# Reading a nanobody interface through its side chains

The target is an SRPBCC domain-containing protein from unclassified Halobacteriales, possibly a single domain of it: MVALRLVGTPRRPRVTYISRRRRSAVTWHLRAETTVGASPSVVWSVLVDVESYPEWNPVLRVRGDLAEGERLWALLIDRDLPPTPFRPAVTRVDPGRELRWRTTFPLGTVTAEHSFRMEPAPEGTRFVQSEWFEGSLVDPVLRRLSGSVRRVFDRMNEAMAVRAPHLADADDTEG

The starting binder is a nanobody, numbered sequentially along its chain: EVQLVESGGGVVQPGGSLRLSCVASRITVRDHNMAWYRQTPGNQRDWLATINIFGRTSYADSVKGRFTVSRDNAKNTVYLQMNSLRPEDTALYYCRDKNLGYWGQGTLVTVSS

Backbone model:
Amino acid sequence: MVALRLVGTPRRPRVTYISRRRRSAVTWHLRAETTVGASPSVVWSVLVDVESYPEWNPVLRVRGDLAEGERLWALLIDRDLPPTPFRPAVTRVDPGRELRWRTTFPLGTVTAEHSFRMEPAPEGTRFVQSEWFEGSLVDPVLRRLSGSVRRVFDRMNEAMAVRAPHLADADDTEG
Amino acid sequence: EVQLVESGGGVVQPGGSLRLSCVASRITVRDHNMAWYRQTPGNQRDWLATINIFGRTSYADSVKGRFTVSRDNAKNTVYLQMNSLRPEDTALYYCRDKNLGYWGQGTLVTVSS
């Protein structure tokens, strides 16, 4: 079965694939994407400036060093979910292309790996958030919460699509 | 390949001022988030200030009101103006490109009577 994707403009609905595999351990994938009217390098600059997240990011706060192997302090603060502190470990830093981190809950009951990816597009950047979930409790949790989690990705993606293009306008007078 | 070269460190009395410079090569400072950190012996590097690609600045509480980060795009240089210096500001000061993760070599600031 092939799903059609709508890609290319900010604020367009996007298609999220959810797949489950009972015999291969991979249980859930959540994905959200949008087109951002700025280059991948500009989007990367906004993404890694975690100290400025309070200015634009409605759902996430991050503290720590974004270097592979480092653990961060993160707080999910979306209005539709309870405030959720977590401590992801950075698994990949590929400037202008991808930031990944992984959170493992006690006893391996849920493991979540998150990816922020920047792909060049004619209009600027296709900015993609993906999360893969594994673990014994993933099915019951995500059956209830996957829509809310996807909405959180959407809200951050929409905020990125507003924030990043403002850079070009602000730079015109820099001397 | 990217190089960040700090300068302007030295010995200064309490209450004095000092300006640090960070000259970058192989990157354009206007297009990257540039930050200042400091480190005392036995401790991790502490973030102090950032100037982002929008030209907006942010500061750690310990230096807010006393330190100012700025840049000169024509000279590809980032500055840290430090005023009202205190003995506890004595440290090795580092410039960092936060986009790519590169560090400078550091410049020593000593605040002593």

The site is mostly helical. It includes the target's hydrophobic V42, W44, V46 and L167, the polar S45 and S52, the acidic E51, E55, D171 and E174, and the basic R163. Loops contribute D49, D65 and P95. Nothing here is measured: every structure and every effect is a prediction.

## I to L at position 53

Does it matter if the binder's CDR2 swaps isoleucine for its isomer? Predicted binding is much weaker. I53 packs against the target's S45 and L167, while leucine reaches only S45. Isoleucine branches closer to the backbone, so shape may matter here even when size and hydrophobicity stay constant. The starting design stays.

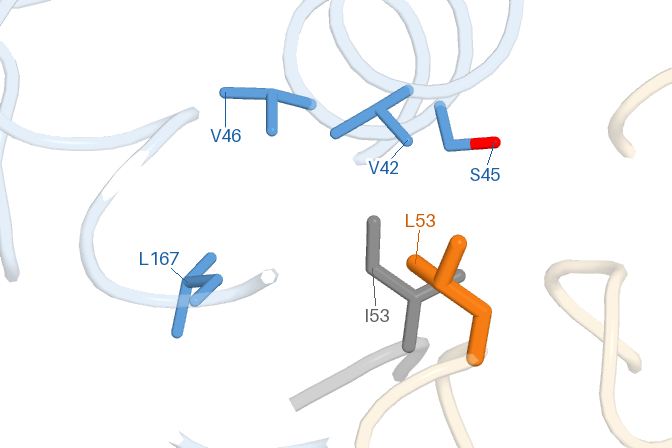
I to L at binder position 53, with the old side chain gray, the new one orange, and target V42, S45, V46 and L167 blue. The close-ups each come from a single predicted structure, whose polar contacts are dashed; the text follows the consensus of the predictions, so the two can differ.

## N to L at 33, F to V at 54, K to L at 98, L to Y at 100

What happens when all three CDRs change together? The variant ranks far lower, with no reliable binding pose. Beforehand, the binder's N33 hydrogen-bonds to the target's S45 backbone, F54 lies against V46, R163, H166 and L167, K98 forms a salt bridge with E51, and L100 rests on P95. Leucine side chains cannot make either polar link, and valine covers less surface than phenylalanine, but no single replacement can be blamed.

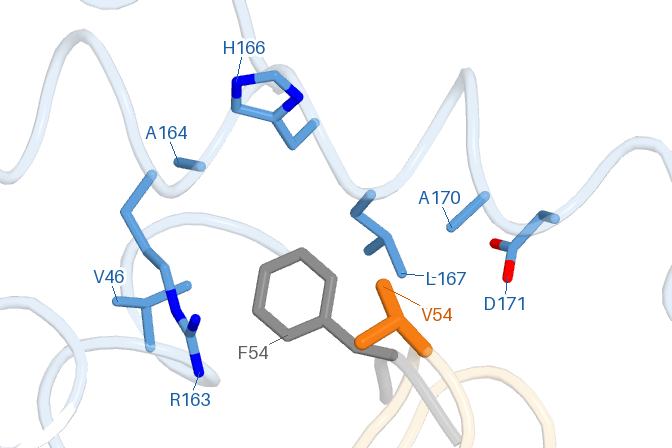
F to V at position 54, laid onto the earlier pose, with target V46, R163, H166 and L167.

## L to N at position 100

Can this CDR3 position take a polar side chain? The replacement is predicted to be tolerated, with about the same rank. Leucine packs on the target's P95, whereas asparagine only grazes it, suggesting that this contact contributes little. The starting design is kept.

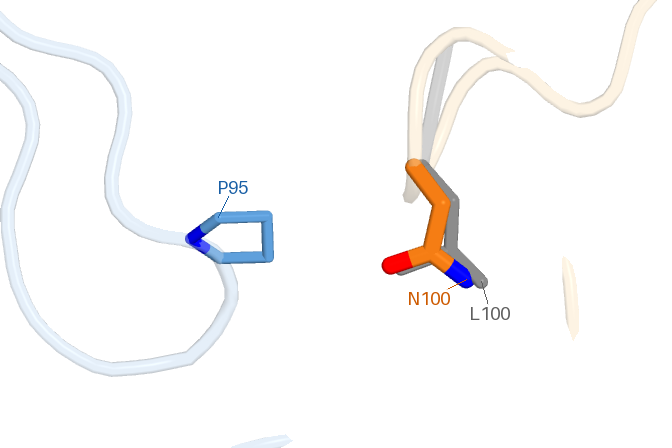
L to N at position 100, beside target P95.

## K to R at position 98

Are two positive side chains interchangeable in CDR3? Arginine gives a predicted gain, and this becomes the best design so far. Both residues form a salt bridge with the target's E51, but arginine's broad guanidinium group may meet the carboxylate more favorably. The binder's I53 also loses its contact with L167, so losing that contact is unlikely to explain the leucine result at 53 by itself.

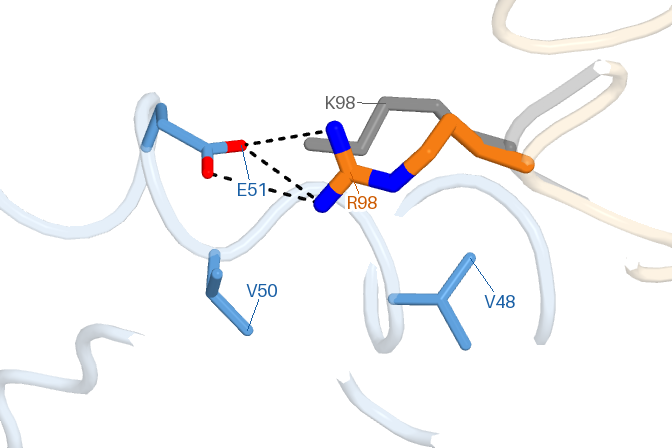
K to R at position 98, with target V48, V50 and E51.

## R to H at 30, N to S at 52, S to A at 58, L to I at 100

Do these modest-looking replacements have a modest effect? Together they are predicted to be highly damaging, and the complex has no dependable pose. In the best design so far, the binder's R30 pairs with the target's D171, N52 hydrogen-bonds to D49, S58 brushes E51 and S52, and L100 meets P95. Histidine is mostly uncharged and serine has less reach than asparagine, which might weaken the first two links, though the effects cannot be separated.

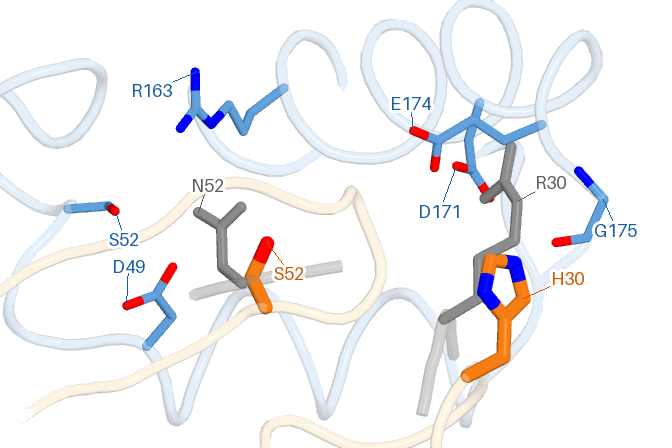
R to H at position 30 and N to S at 52, with target D49, S52, D171 and E174.

## S to N at position 58

What does a longer polar side chain do at this CDR2 position? Predicted binding is stronger. Serine makes only glancing contact with the target's E51 and S52, while asparagine packs against E51 and hydrogen-bonds to S52. The amide apparently has the reach that serine lacks. N58 joins R98 in the best design so far.

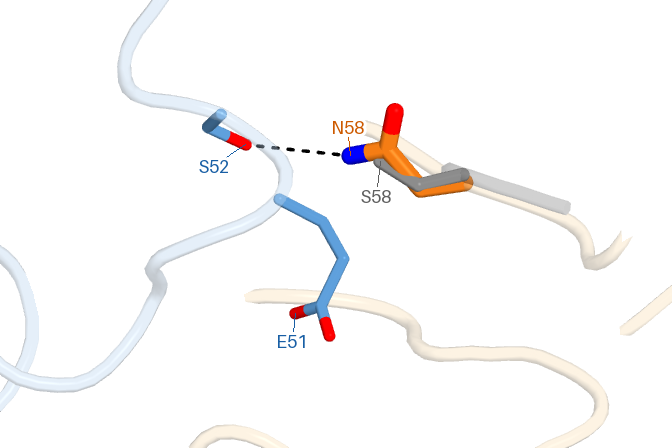
S to N at position 58, with target E51 and S52.

## N to D at 33, N to L at 58, R to S at 98, L to V at 100

How does the design respond to this combination? It is far inferior by the score, and no convincing pose emerges. The original side chains supply hydrogen bonds to the target's S45 and S52, the salt bridge to E51 and packing on P95. Leucine cannot replace N58's hydrogen bond, serine lacks R98's charge, and aspartate brings negative charge near the target's D49. Any of these could contribute.

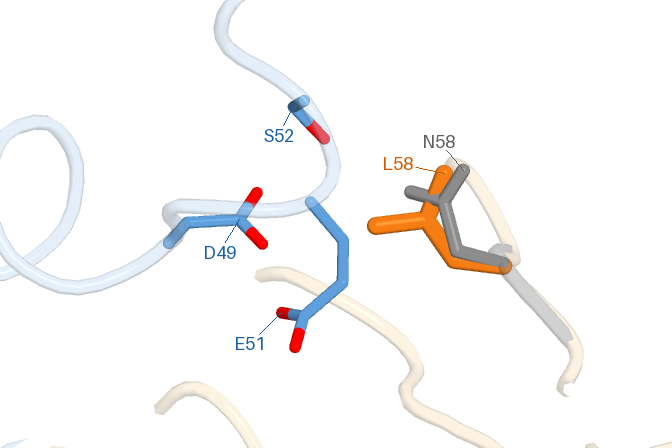
N to L at position 58, laid onto the earlier pose, with target D49, E51 and S52.

## D to K at position 31

Does reversing a charge in CDR1 register? The rank is essentially unchanged. Aspartate and lysine both just skim the target's S45, so this position seems too peripheral for its charge to matter much. The best design so far keeps D31.

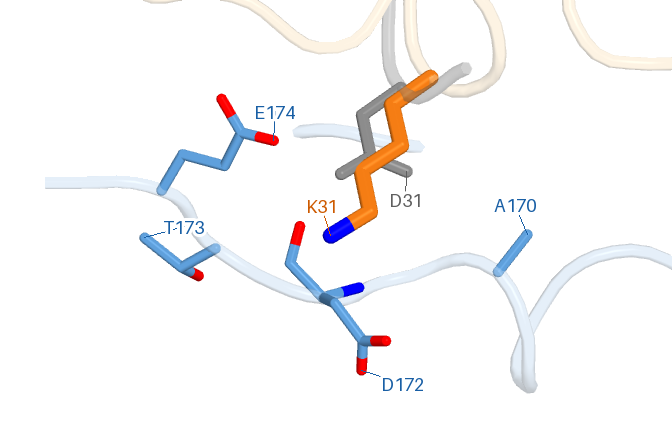
D to K at position 31, with target A170, D172, T173 and E174.

## R to N at position 96

Can a neutral amide stand in for this CDR3 arginine? The result is a large predicted loss. R96 forms a salt bridge with D65 in a target loop, and asparagine makes no lasting contact with the target. It probably lacks both the length and the charge to hold that loop.

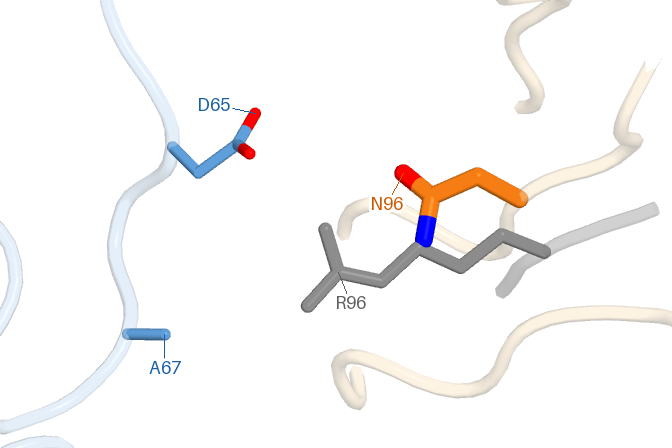
R to N at position 96, with target D65 and A67.

## N to S at position 33

Will one small polar residue do for another in CDR1? Predicted binding is much weaker, and the pose becomes uncertain. The binder's N33 hydrogen-bonds to the backbone of the target's S45. A backbone partner has little freedom to move, so serine may simply fall short. Here the loss can be assigned to position 33 alone.

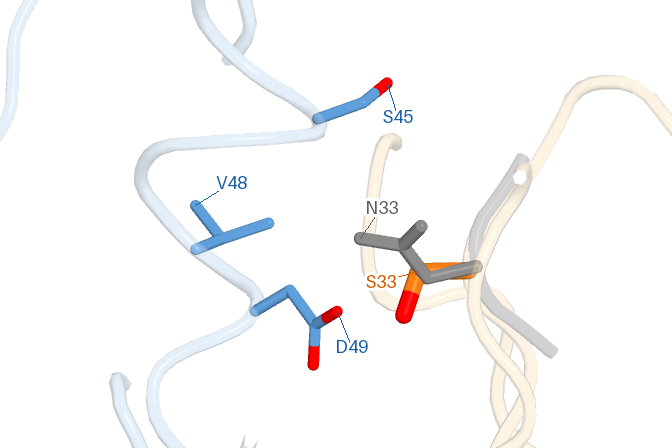
N to S at position 33, with target S45, V48 and D49.

## N to K at 33, R to I at 56, R to L at 98, L to R at 100

What if the binder's positive charges are redistributed? The variant ranks far lower and cannot be placed reliably on the target. It replaces the side chains that bond to the target's S45 backbone, pair with E55 and E51, and pack on P95. The change at 33 is a plausible culprit given the serine result, but the removal of two salt-bridging arginines could also matter.

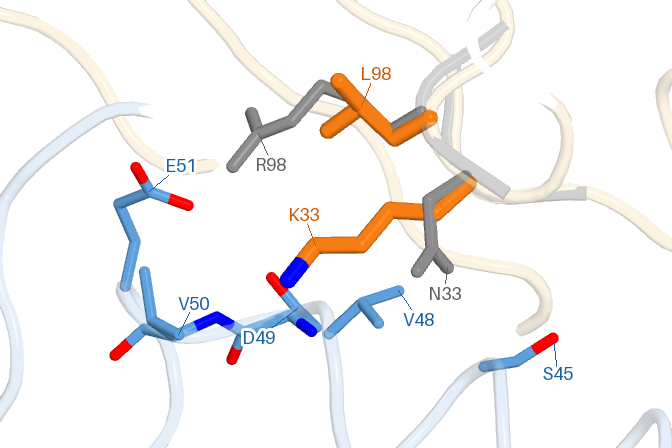
N to K at position 33 and R to L at 98, laid onto the earlier pose, with target S45, D49 and E51.

## R to E at position 30

Does charge reversal matter at this CDR1 position? The variant is inferior by the score. Arginine forms a salt bridge with the target's D171, which glutamate hardly contacts. The cost may come from placing an acid beside an acidic stretch of the target, from losing the bridge, or from both.

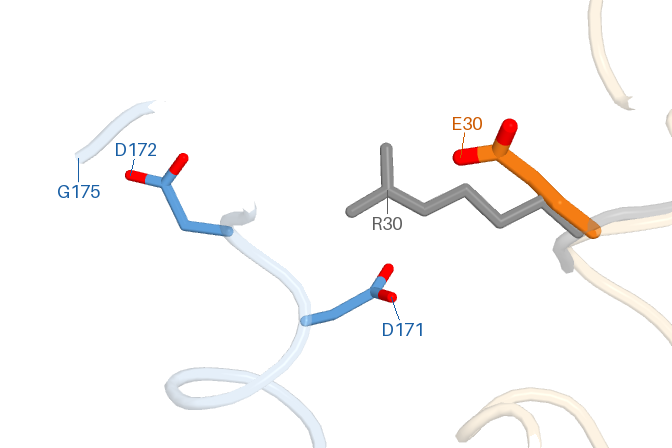
R to E at position 30, with target D171, D172 and G175.

## L to M at position 100

Does a more flexible hydrophobic side chain change anything? Predicted binding stays about level. Methionine packs on the target's P95 just as leucine does, consistent with an undemanding position. The best design so far keeps its leucine.

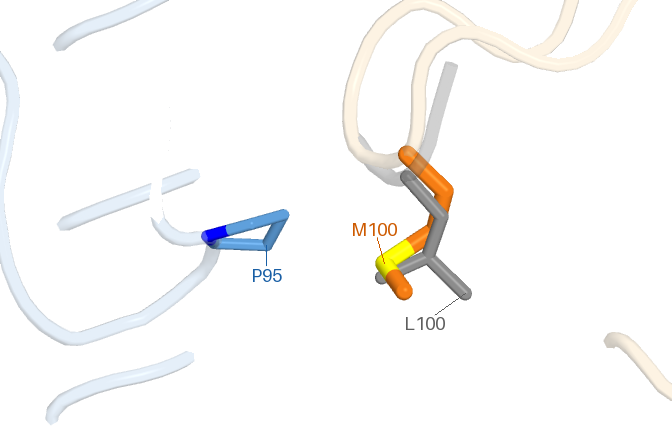
L to M at position 100, beside target P95.

## R to S at 30, D to K at 31, R to G at 56, L to N at 100

Where does this mix of size and charge changes leave the design? It is predicted to be advantageous, and all four replacements enter the best design so far.

The contacts do not explain the gain. The binder's S30 gives up the salt bridge to the target's D171, G56 gives up the one to E55, K31 still only skims S45, and N100 loosens the contact with P95. The replacements at 31 and 100 are each neutral alone, which hints at 30, 56 or a combined effect without settling it. The D171 bridge is evidently dispensable in this setting, making repulsion the likelier reading of glutamate at 30.

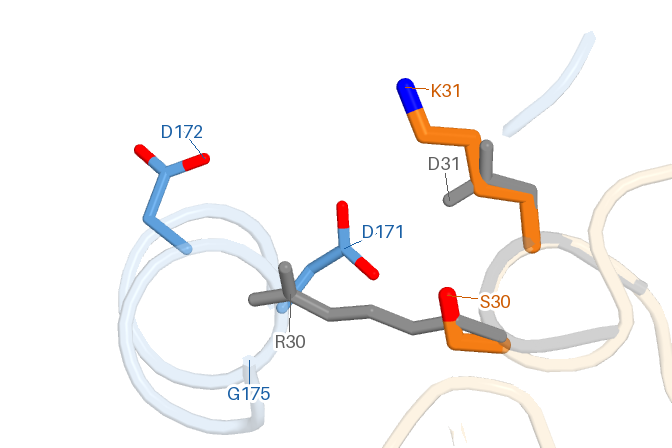
R to S at position 30 and D to K at 31, with target D171, D172 and G175.

## R to Y at position 96

Can a large aromatic side chain take this arginine's place? The variant ranks lower. The salt bridge to the target's D65 disappears, and tyrosine finds no steady partner. With both neutral replacements losing ground, positive charge looks important here.

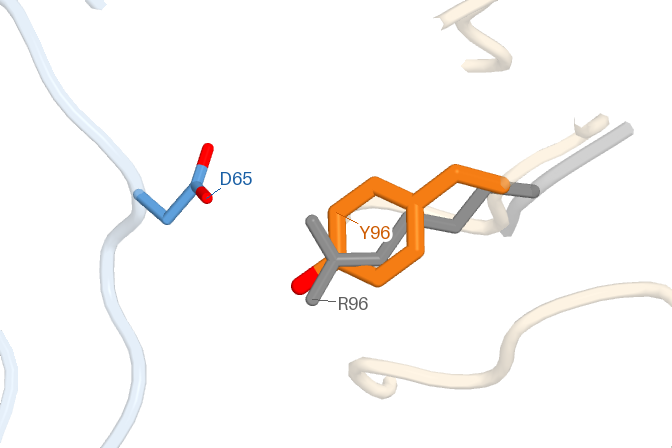
R to Y at position 96, with target D65.

## S to I at 30, K to R at 31, N to L at 33, I to F at 53

How do bulkier side chains fare across CDR1 and CDR2? They bring a large predicted loss, leaving no trustworthy pose. The binder's S30 and K31 only brush the target, but N33 bonds to its S45 backbone and I53 packs on V42 and S45. Positions 33 and 53 are each sensitive alone, so they are the likelier causes, although this variant isolates neither.

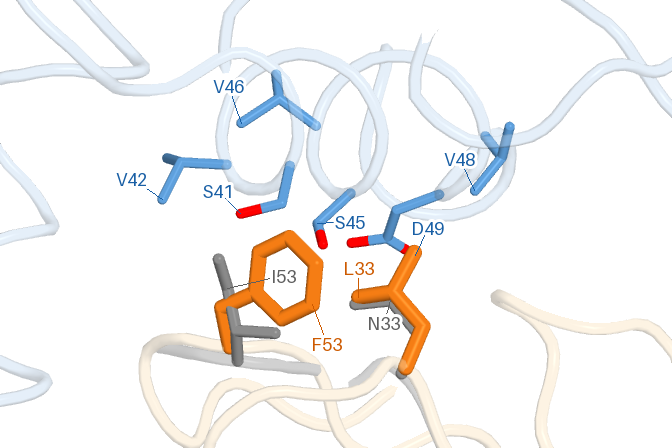
I to F at position 53 and N to L at 33, laid onto the earlier pose, with target V42, S45, V46 and D49.

## The resulting design

The best design overall carries S30, K31, G56, N58, R98 and N100. It ranks far higher than the start, and its interface is predicted with confidence.

Its sequence is: EVQLVESGGGVVQPGGSLRLSCVASRITVSKHNMAWYRQTPGNQRDWLATINIFGGTNYADSVKGRFTVSRDNAKNTVYLQMNSLRPEDTALYYCRDRNNGYWGQGTLVTVSS

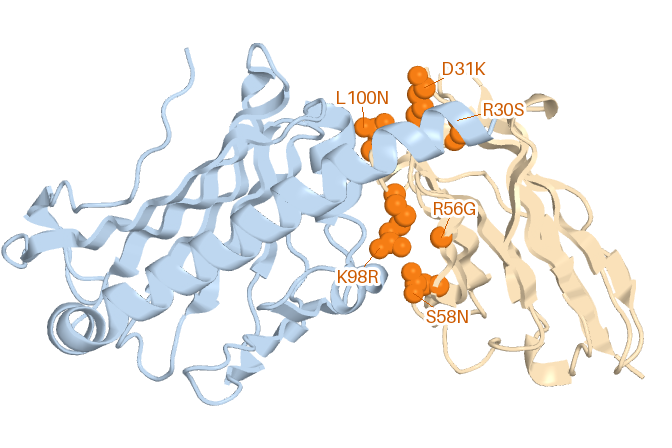
The final complex, with the target pale blue, the binder pale orange, and side chains that differ from the start as orange spheres.

## What this target wants from a binder

The predictions favor long, positive side chains at binder positions 96 and 98, with arginines pairing with the target's D65 and E51. They favor asparagine at 33 for the S45 backbone, asparagine at 58 for E51 and S52, and isoleucine at 53 against V42 and S45.

Other binder contacts in the modelled interface are not tested individually. Framework W47 packs on E51, N52 hydrogen-bonds to D49 and S52, F54 covers V46, R163 and L167, and N99 packs on and hydrogen-bonds to W44 and S45.

Positions 31 and 100 appear permissive, and the salt bridges from 30 and 56 can be given up in at least one combination. The predictions argue against an acid at 30, a neutral residue at 96, leucine at 53, and replacing N33, since every variant that does so loses its reliable pose.